Engineer: The target is the toxin component of a Streptomyces Fic family toxin-antitoxin system: MFLQIDVPWLLRIAHAELPGDPEVVDWGPLEAARSRHCYQVMDTPVYDQPHHRAAALLQTLIRLPALEHSNEIFAAAVAAAYLHASGLRVSVSTKEVGDLLEQVAAGQLDFRQTAAVMLEWTL

The starting design is a 94-residue minibinder: MSRSELKEALIRQFALIILLNLLILKGENGEVPAFTEEDVEEARERRRLLKEVGNEYVEKFQEGDYEAAERLWPRARRRKRRAERVIERLRRKQ

Modelled complex:
């Protein structure tokens, strides 16, 4: 039912969408994002909707930089791709993407607020 | 143009790459019957051209050569506007 991605999937997005083909400078955040988005407690998913999982990926990749540069853009690309690959219609403007990235990077949004924005991208 | 303004311009340009990529995937997966092969090919070319100028921005920005990064703006703006037109046209076909 729920799409689960892996680190190679994350790297394919980075190579396809990011400028300068940034190197991975810290592999831990990639595994952290992968592990978080599909995390379960007592066989129950913590993030049980696609927009929650997209938010988990985005937040982790912004707060824990894996790449030498473009980590904010990377996180947005991953979240958008995750929502689309989950079978959802994604409709978002460049302004909306930029606004979200600035807010999350500045620590202005918690997880629930970030997930709400991800849901809005699908409406 | 300040360092902060240059960073914001880069972010906005790569948001267009994200949007183009979503449209390309829909076309490649057959999700929008109205998308022709020419439509998808044009979106790929717009993405390539945005990535090309974005690579130059990143290089100059990381070198601290903000004047050189600013001199890329006319070309970046033209490519941004062309990409925006393609995105809008394809969105209307959905």
């Amino acid at each position: 039912m729920f799409l689960q991605i892996d680190v190679p999937w994350l790297l394919r997005i980075a190579h396809a969408e990011l400028p300068g083909d940034p190197e991975v400078v810290d592999w831990g955040p990639l595994e952290a994002a992968r592990s978080r988005h599909c995390y379960q407690v007592m066989d129950t998913p913590v993030y049980d909707q696609p927009h929650h999982r997209a938010a988990a990926l985005l937040q982790t990749l912004i707060r824990l930089p894996a790449l030498e540069h473009s980590n904010e853009i990377f996180a947005a690309a991953v979240a958008a791709a995750y929502l689309h690959a989950s079978g959802l219609r994604v409709s978002v403007s460049t302004k909306e993407v930029g606004d979200l990235l600035e807010q999350v990077a500045a620590g202005q949004l918690d997880f629930r607020q970030t997930a709400a924005v991800m849901l809005e991208w699908t409406l | 143009m300040s360092r902060s303004e240059l960073k914001e311009a880069l972010i906005r340009q790569f948001a267009l790459i994200i949007l183009l990529n979503l449209l390309i995937l829909k076309g490649e997966n057959g999700e929008v019957p109205a998308f022709t092969e020419e439509d998808v090919e044009e979106a790929r070319e717009r993405r390539r051209l945005l990535k090309e100028v974005g690579n130059e921005y990143v290089e100059k920005f990381q070198e601290g050569d903000y004047e050189a990064a600013e001199r890329l703006w006319p070309r970046a703006r033209r490519r941004k506007r062309r990409a925006e037109r393609v995105i809008e046209r394809l969105r209307r076909k959905q």

Where do they meet?

Analyst: The binder's first helix lies across target Ile73, Ala76, Ala77, Ala80, Val92 and Val97, a nonpolar patch bordered by target Glu17, His84, Thr94 and Glu102. Its second helix reaches target Pro19 and His69, and its third meets the target loop around Ser91. All structures and binding outcomes here are computed predictions, with nothing measured in an assay.

Engineer: Taking the start as the working design, do the binder mutations Ile17Arg and Leu25Gln affect binding at all?

Analyst: Yes, they greatly weaken predicted binding. Binder Ile17 rests against target Glu17, and binder Leu25 against target His84. Polar replacements may spoil that packing, but the variant has no reliable pose to show which matters.

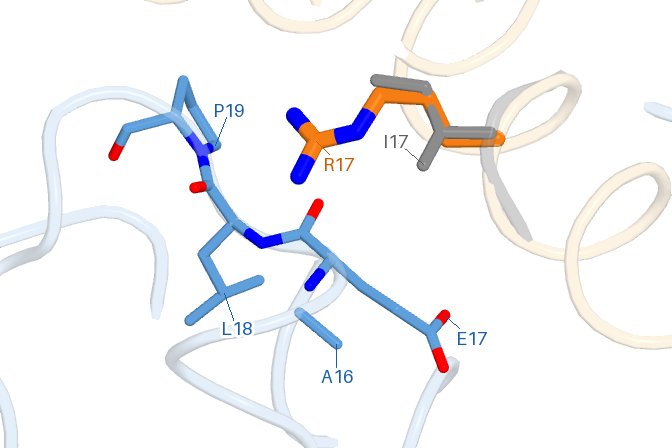
Ile17Arg, overlaid on the earlier pose near target Glu17 and Pro19, with the old side chain gray, the new orange and target residues blue. Dashes in these pictures mark polar contacts in a single prediction; the description keeps to bonds found in a majority of the models.

Engineer: Which binds more tightly, the working design or a variant with Ala15Asn, Asn21Tyr and Leu22Phe?

Analyst: The working design, by a wide predicted margin. Its Ala15 touches target Thr94 and Val97, its Asn21 hydrogen-bonds to target Glu17, and its Leu22 nestles against target Ala80, His84 and Val90. The variant cannot be placed confidently, perhaps because larger side chains crowd this face.

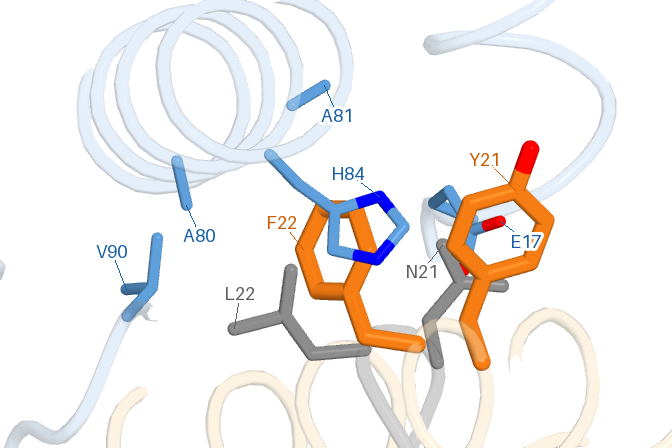
Leu22Phe and Asn21Tyr near target Glu17, Ala80, His84 and Val90.

Engineer: Rate Ile11Val with Ala15Lys: helps, hurts or neutral?

Analyst: It hurts badly in the prediction. Binder Ile11 only grazes target Ile73, Gly98 and Leu101, while the new lysine would bring a charge toward nonpolar target Val97. Burying that charge is a plausible cost, though no dependable pose emerges.

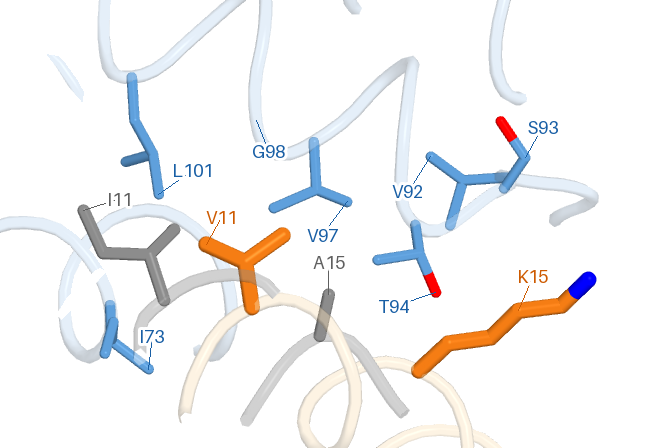
Ala15Lys and Ile11Val near target Ile73, Thr94, Val97 and Leu101.

Engineer: Does a variant with Leu16Tyr and Lys51Val hold the target more tightly?

Analyst: Seemingly not; its predicted grip loosens, and its placement is uncertain. Binder Leu16 leans on target Thr94, and binder Lys51, in the second helix, hydrogen-bonds to the backbone of target His15. A valine side chain cannot make that bond, and tyrosine may fit poorly.

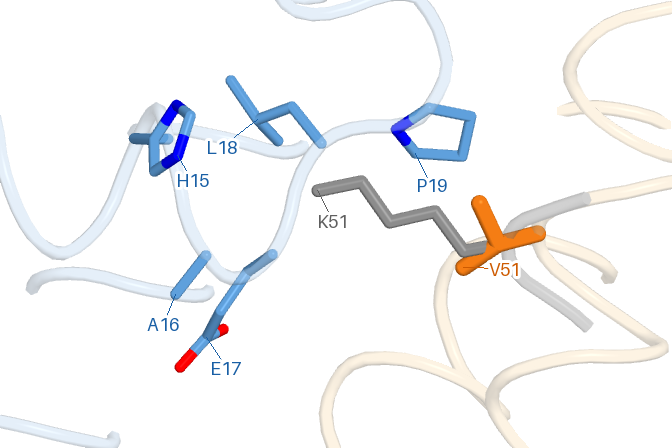
Lys51Val beside target His15 through Pro19.

Engineer: True or false: Ile18Met with Gln94Ser costs some binding.

Analyst: True, predicted binding drops, leaving no trustworthy pose. Binder Ile18 covers target Ala76 and Ala77, whereas the binder's terminal Gln94 just brushes target Arg89. Flexible methionine may suit that alanine surface less well than branched isoleucine.

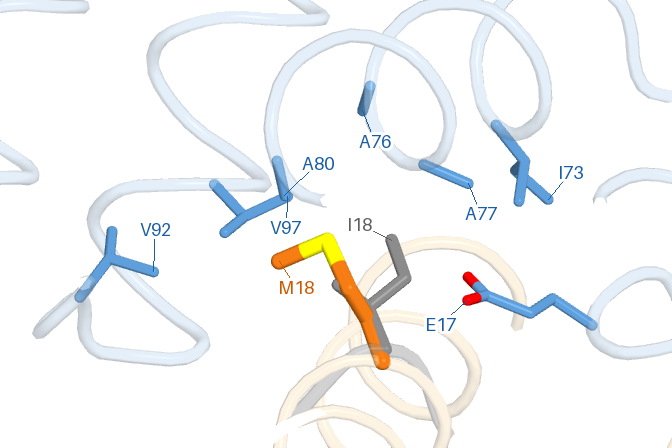
Ile18Met near target Ile73, Ala76 and Ala77.

Engineer: Tell me if Leu22Tyr with Arg91Met compromises binding.

Analyst: Yes, severely, as modelled. Tyrosine may be too bulky beside target Ala80 and His84, and methionine lacks the side-chain donors of binder Arg91, which hydrogen-bonds to the backbone of target Val92. Without a reliable pose, both explanations remain inferences.

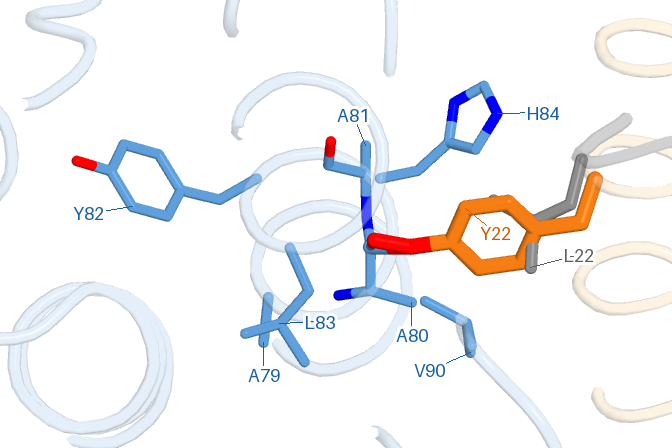
Leu22Tyr near target Ala80, His84 and Val90.

Engineer: Do Glu8Arg, Arg12Gln and Lys26Thr do anything to binding?

Analyst: Yes, they greatly strengthen predicted binding, and this becomes the working design. Binder Glu8 faces a like charge in target Glu102, as binder Lys26 does in target Arg89. Now binder Arg8 forms a salt bridge with that glutamate, and binder Thr26 hydrogen-bonds to target His84. Binder Gln12 also settles against target Thr94, which its predecessor hardly reaches. Relieving repulsion at both ends of the helix probably contributes.

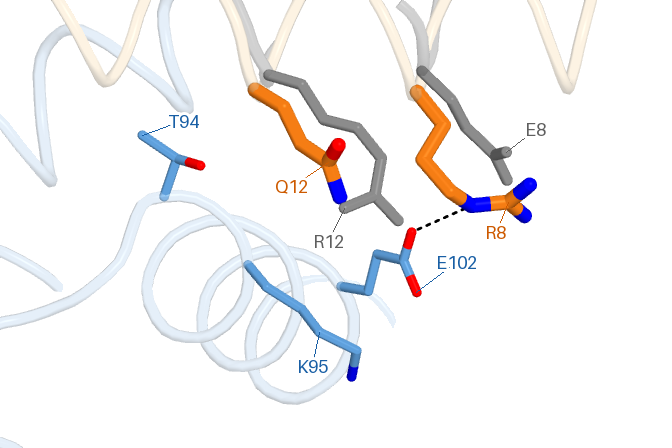
Arg12Gln and Glu8Arg with target Thr94, Lys95 and Glu102.

Engineer: Compare Gln12Glu plus Leu16Ala with the working design. Which binds more tightly?

Analyst: The variant is predicted to, so both mutations carry forward. Both positions ease away from target Thr94, while binder Arg8 gains contact with target Gly98 and a hydrogen bond to the backbone of target Lys95. Binder Lys7 regains a salt bridge with target Glu72. Less bulk may let the helix seat better.

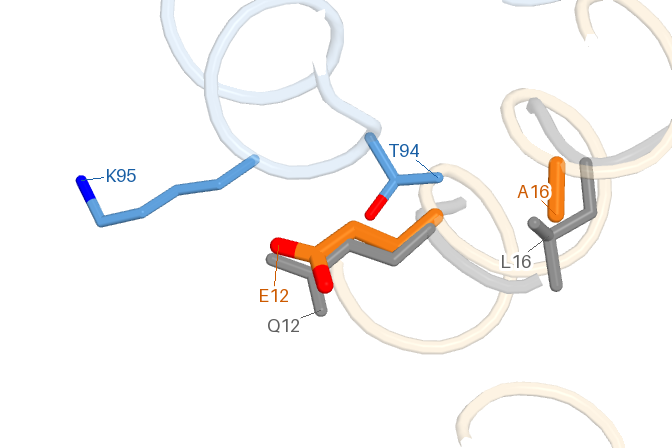
Gln12Glu and Leu16Ala beside target Thr94 and Lys95.

Engineer: How do you rate Ala15Leu, Leu25Ile and Thr26Val together?

Analyst: Neutral in the prediction, so the working design stays. Binder Leu15 keeps alanine's contacts and adds target Leu101, while binder Ile25 and Val26 only skim target His84. Position 15 apparently has room for a larger nonpolar side chain.

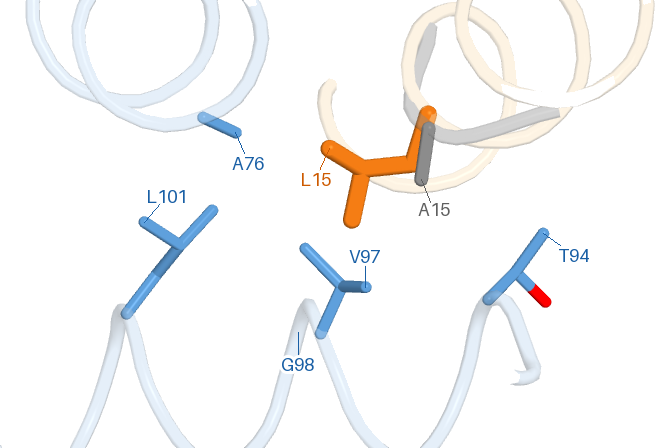
Ala15Leu near target Thr94, Val97 and Leu101.

Engineer: Do Phe14Leu and Glu88His tighten the binder's hold?

Analyst: Seemingly not; its modelled grip stays similar, and neither is kept. Leucine covers target Pro19 and Ile73 as phenylalanine does. Binder Glu88, in the third helix, has only a faint contact with target Ser93 to lose.

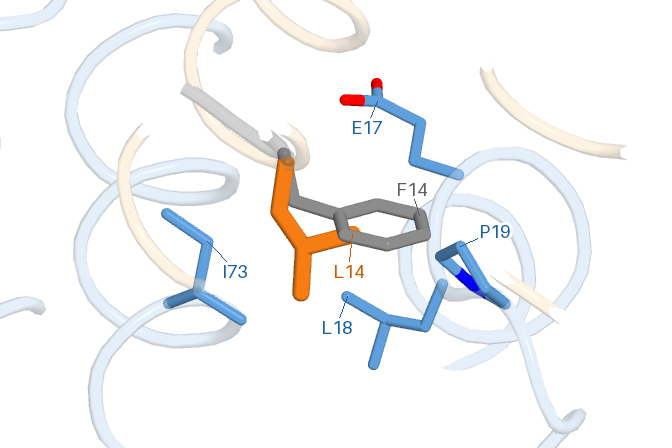
Phe14Leu with target Pro19 and Ile73.

Engineer: True or false: Phe14Pro, Ala16Met and Leu19Ala would cost binding.

Analyst: True, the predicted loss is large. Binder Leu19 spans target Val92, Ser93 and Thr94, but alanine reaches only the valine. Binder Met16 puts bulk back against target Thr94. Proline keeps phenylalanine's contacts yet may distort the helix, which would fit binder Lys7 losing its salt bridge.

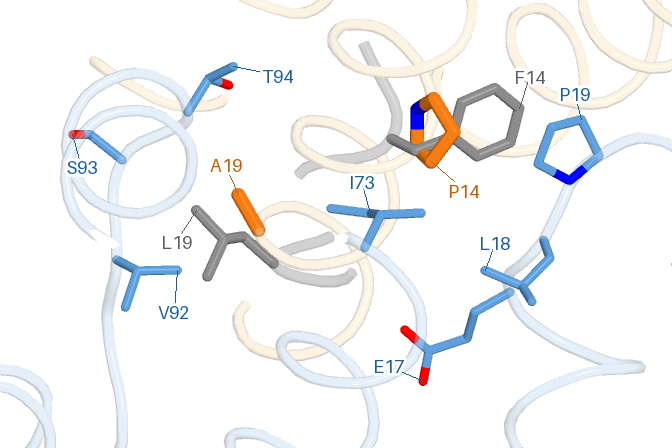
Phe14Pro and Leu19Ala near target Pro19, Ile73 and Val92.

Engineer: Tell me whether Glu12His, Leu19Glu and Arg91Phe compromise binding.

Analyst: Yes, predicted binding falls sharply, with no convincing pose. Binder Glu12 is peripheral, but replacing binder Leu19 puts a charge against target Val92. Phenylalanine also cannot reproduce arginine's side-chain hydrogen bonding to target Ser91. Either could be costly.

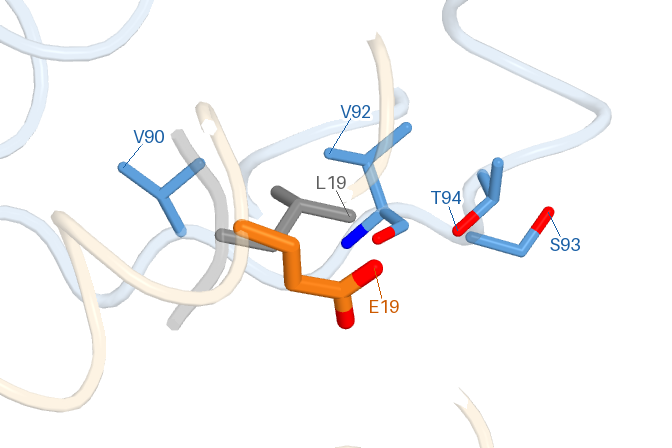
Leu19Glu near target Val90, Val92, Ser93 and Thr94.

Engineer: Does Arg8Val with Ala16Glu change anything?

Analyst: Yes, it greatly weakens computed binding. Binder Arg8 makes salt bridges with target Asp99 and Glu102, whereas valine finds no lasting contact. Binder Glu16 presses on target Thr94, and binder Glu84 loses its hydrogen bond there. The missing charge pairs probably matter, though this trial does not isolate them.

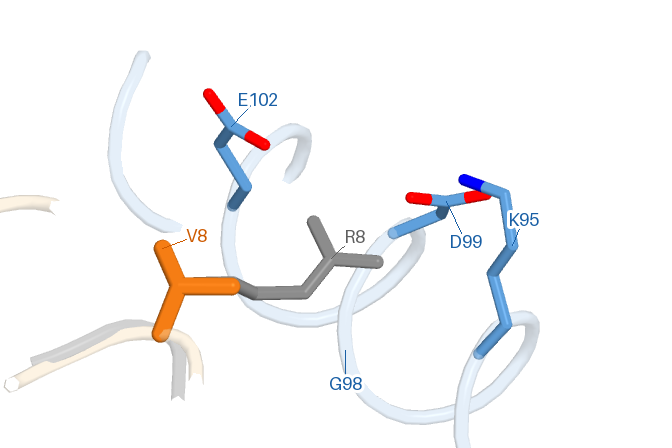
Arg8Val with target Lys95, Gly98, Asp99 and Glu102.

Engineer: Which holds more tightly, the working design or its Val58Asn, Arg91Gln variant?

Analyst: The variant, by prediction, and it becomes the working design. Binder Asn58 keeps valine's contact with target Pro19 but leaves target His69. Binder Gln91 trades hydrogen bonds with target Ser91 for one to the backbone of target Val92. Binder Thr26 and Glu31 also gain hydrogen bonds to target His84, so the benefit may be spread out.

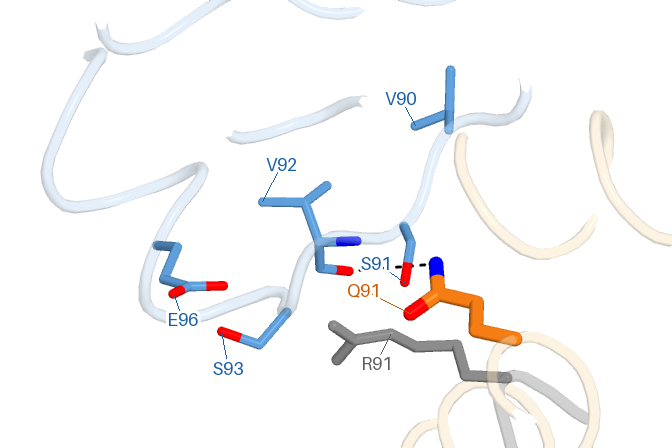
Arg91Gln beside target Val90 through Ser93.

Engineer: Does Ala15His with Asn58Val help, hurt or do neither?

Analyst: It hurts predicted binding greatly. Histidine reaches target Leu101, but binder Arg8 loses contacts around target Lys95, Gly98 and Glu102. Since leucine is tolerated at position 15, histidine's polarity or rigid ring may be the difficulty. Binder Val58 still meets target Pro19, though that reversal could contribute too.

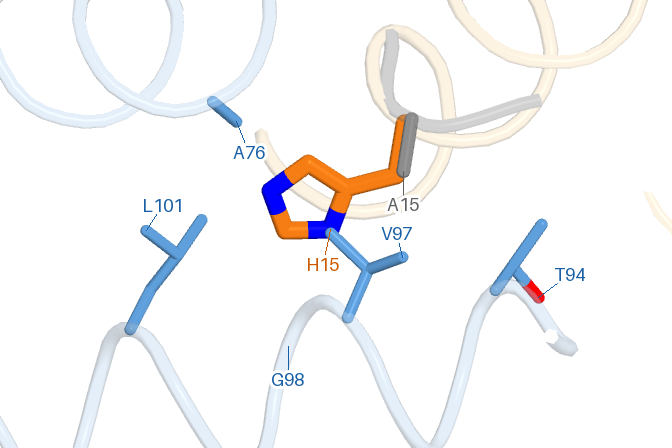
Ala15His near target Thr94, Val97 and Leu101.

Engineer: Does the binder hold on more tightly with Leu25Ile and Gln94Asn?

Analyst: Apparently not; the expected grip is similar, and neither carries forward. Binder Ile25 draws back from target His84. Binder Asn94 hydrogen-bonds to target Arg89, whereas glutamine bonds to the backbone of target Val90. These shifts may be minor or may cancel.

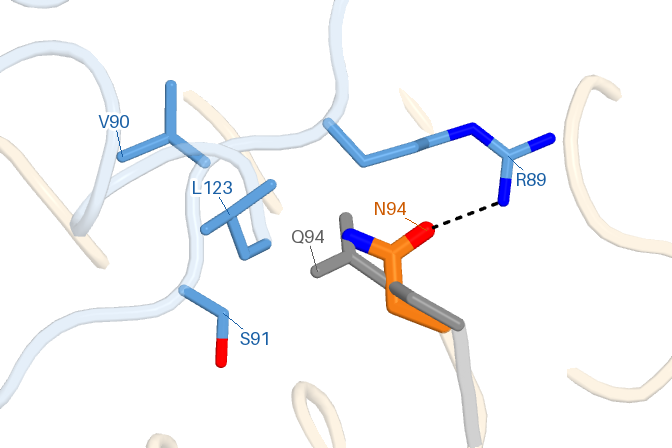
Gln94Asn with target Arg89 and Val90.

Engineer: True or false: Ile11Phe, Asn58Lys and Gln91Thr sacrifice some binding.

Analyst: True, modelled binding declines. Binder Phe11 extends beyond target Ile73 to target Glu72, Leu101, Glu102 and Ala105, and binder Lys58 adds target His69. However, binder Thr91 lacks glutamine's bond to target Val92, and binder Lys7 loses its salt bridge. Those losses may outweigh the extra packing.

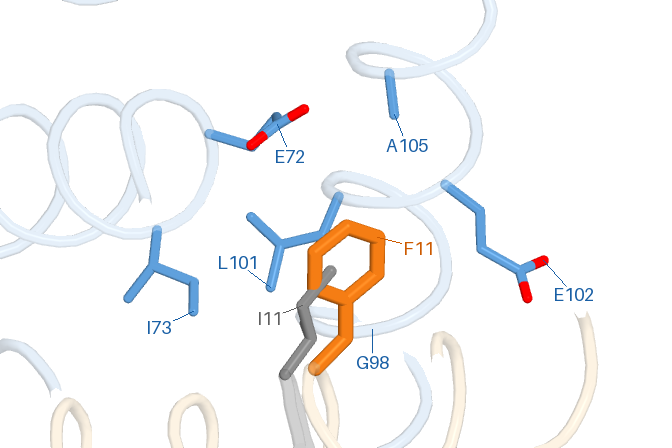
Ile11Phe among target Glu72, Ile73, Leu101, Glu102 and Ala105.

Engineer: Tell me if Phe14Arg with Gln94Leu compromises binding.

Analyst: No, predicted binding is about the same, and the working design stands. Arginine still lies against target Pro19 and Ile73, presumably using its hydrocarbon stem. Binder Leu94 stays against target Arg89 and also reaches target Leu123.

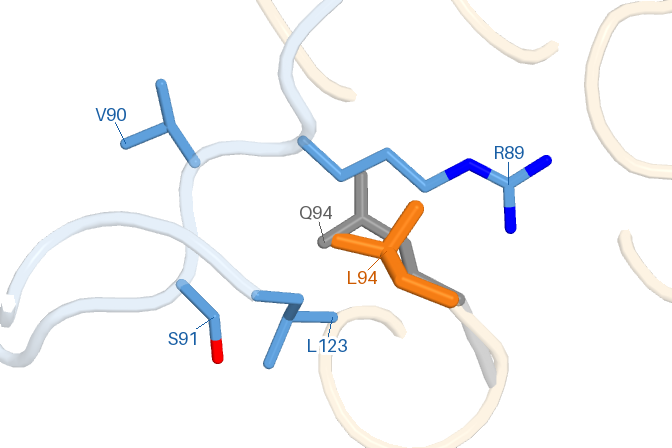
Gln94Leu near target Arg89 and Leu123.

Engineer: Which design ranks best overall?

Analyst: The one carrying Glu8Arg, Arg12Glu, Leu16Ala, Lys26Thr, Val58Asn and Arg91Gln. Its interface is confidently modelled, and its predicted binding is far better than the start's. Its sequence is: MSRSELKRALIEQFAAIILLNLLILTGENGEVPAFTEEDVEEARERRRLLKEVGNEYNEKFQEGDYEAAERLWPRARRRKRRAERVIERLQRKQ

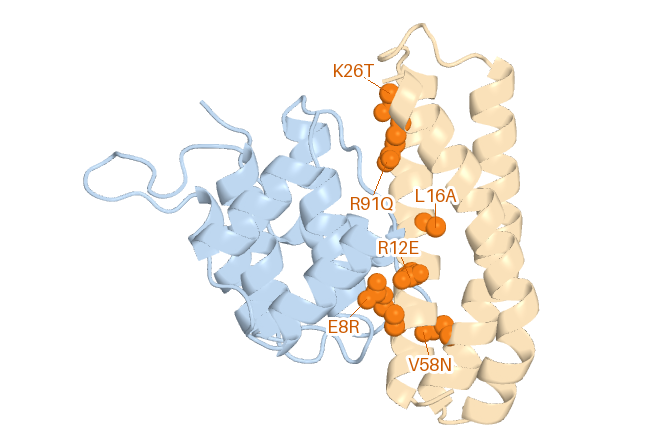
The final complex, with the target pale blue, the binder pale orange and side chains that differ from the start as orange spheres.

Engineer: What does this target want from a binder?

Analyst: Every trial combines mutations, so individual preferences are inferred. The predictions favor a helix with a nonpolar center: binder Ile18 over target Ala76 and Ala77, binder Leu19 against target Val92, and binder Leu22 beside target Ala80 and Val90. Binder position 15 suits alanine and tolerates leucine, while position 14 accepts phenylalanine, leucine or arginine.

Around that center, they favor complementary charges, with binder Lys7 facing target Glu72 and binder Arg8 facing target Asp99 and Glu102. They also favor a small residue at binder position 16, asparagine at 58, and neutral hydrogen-bonding side chains at 26 and 91, for target His84 and the backbone of target Val92.

They disfavor like charges near target Glu102 and Arg89 and, on the binder, proline at 14, polar or charged residues at 15, a shortened or charged side chain at 19, and aromatic rings at 22.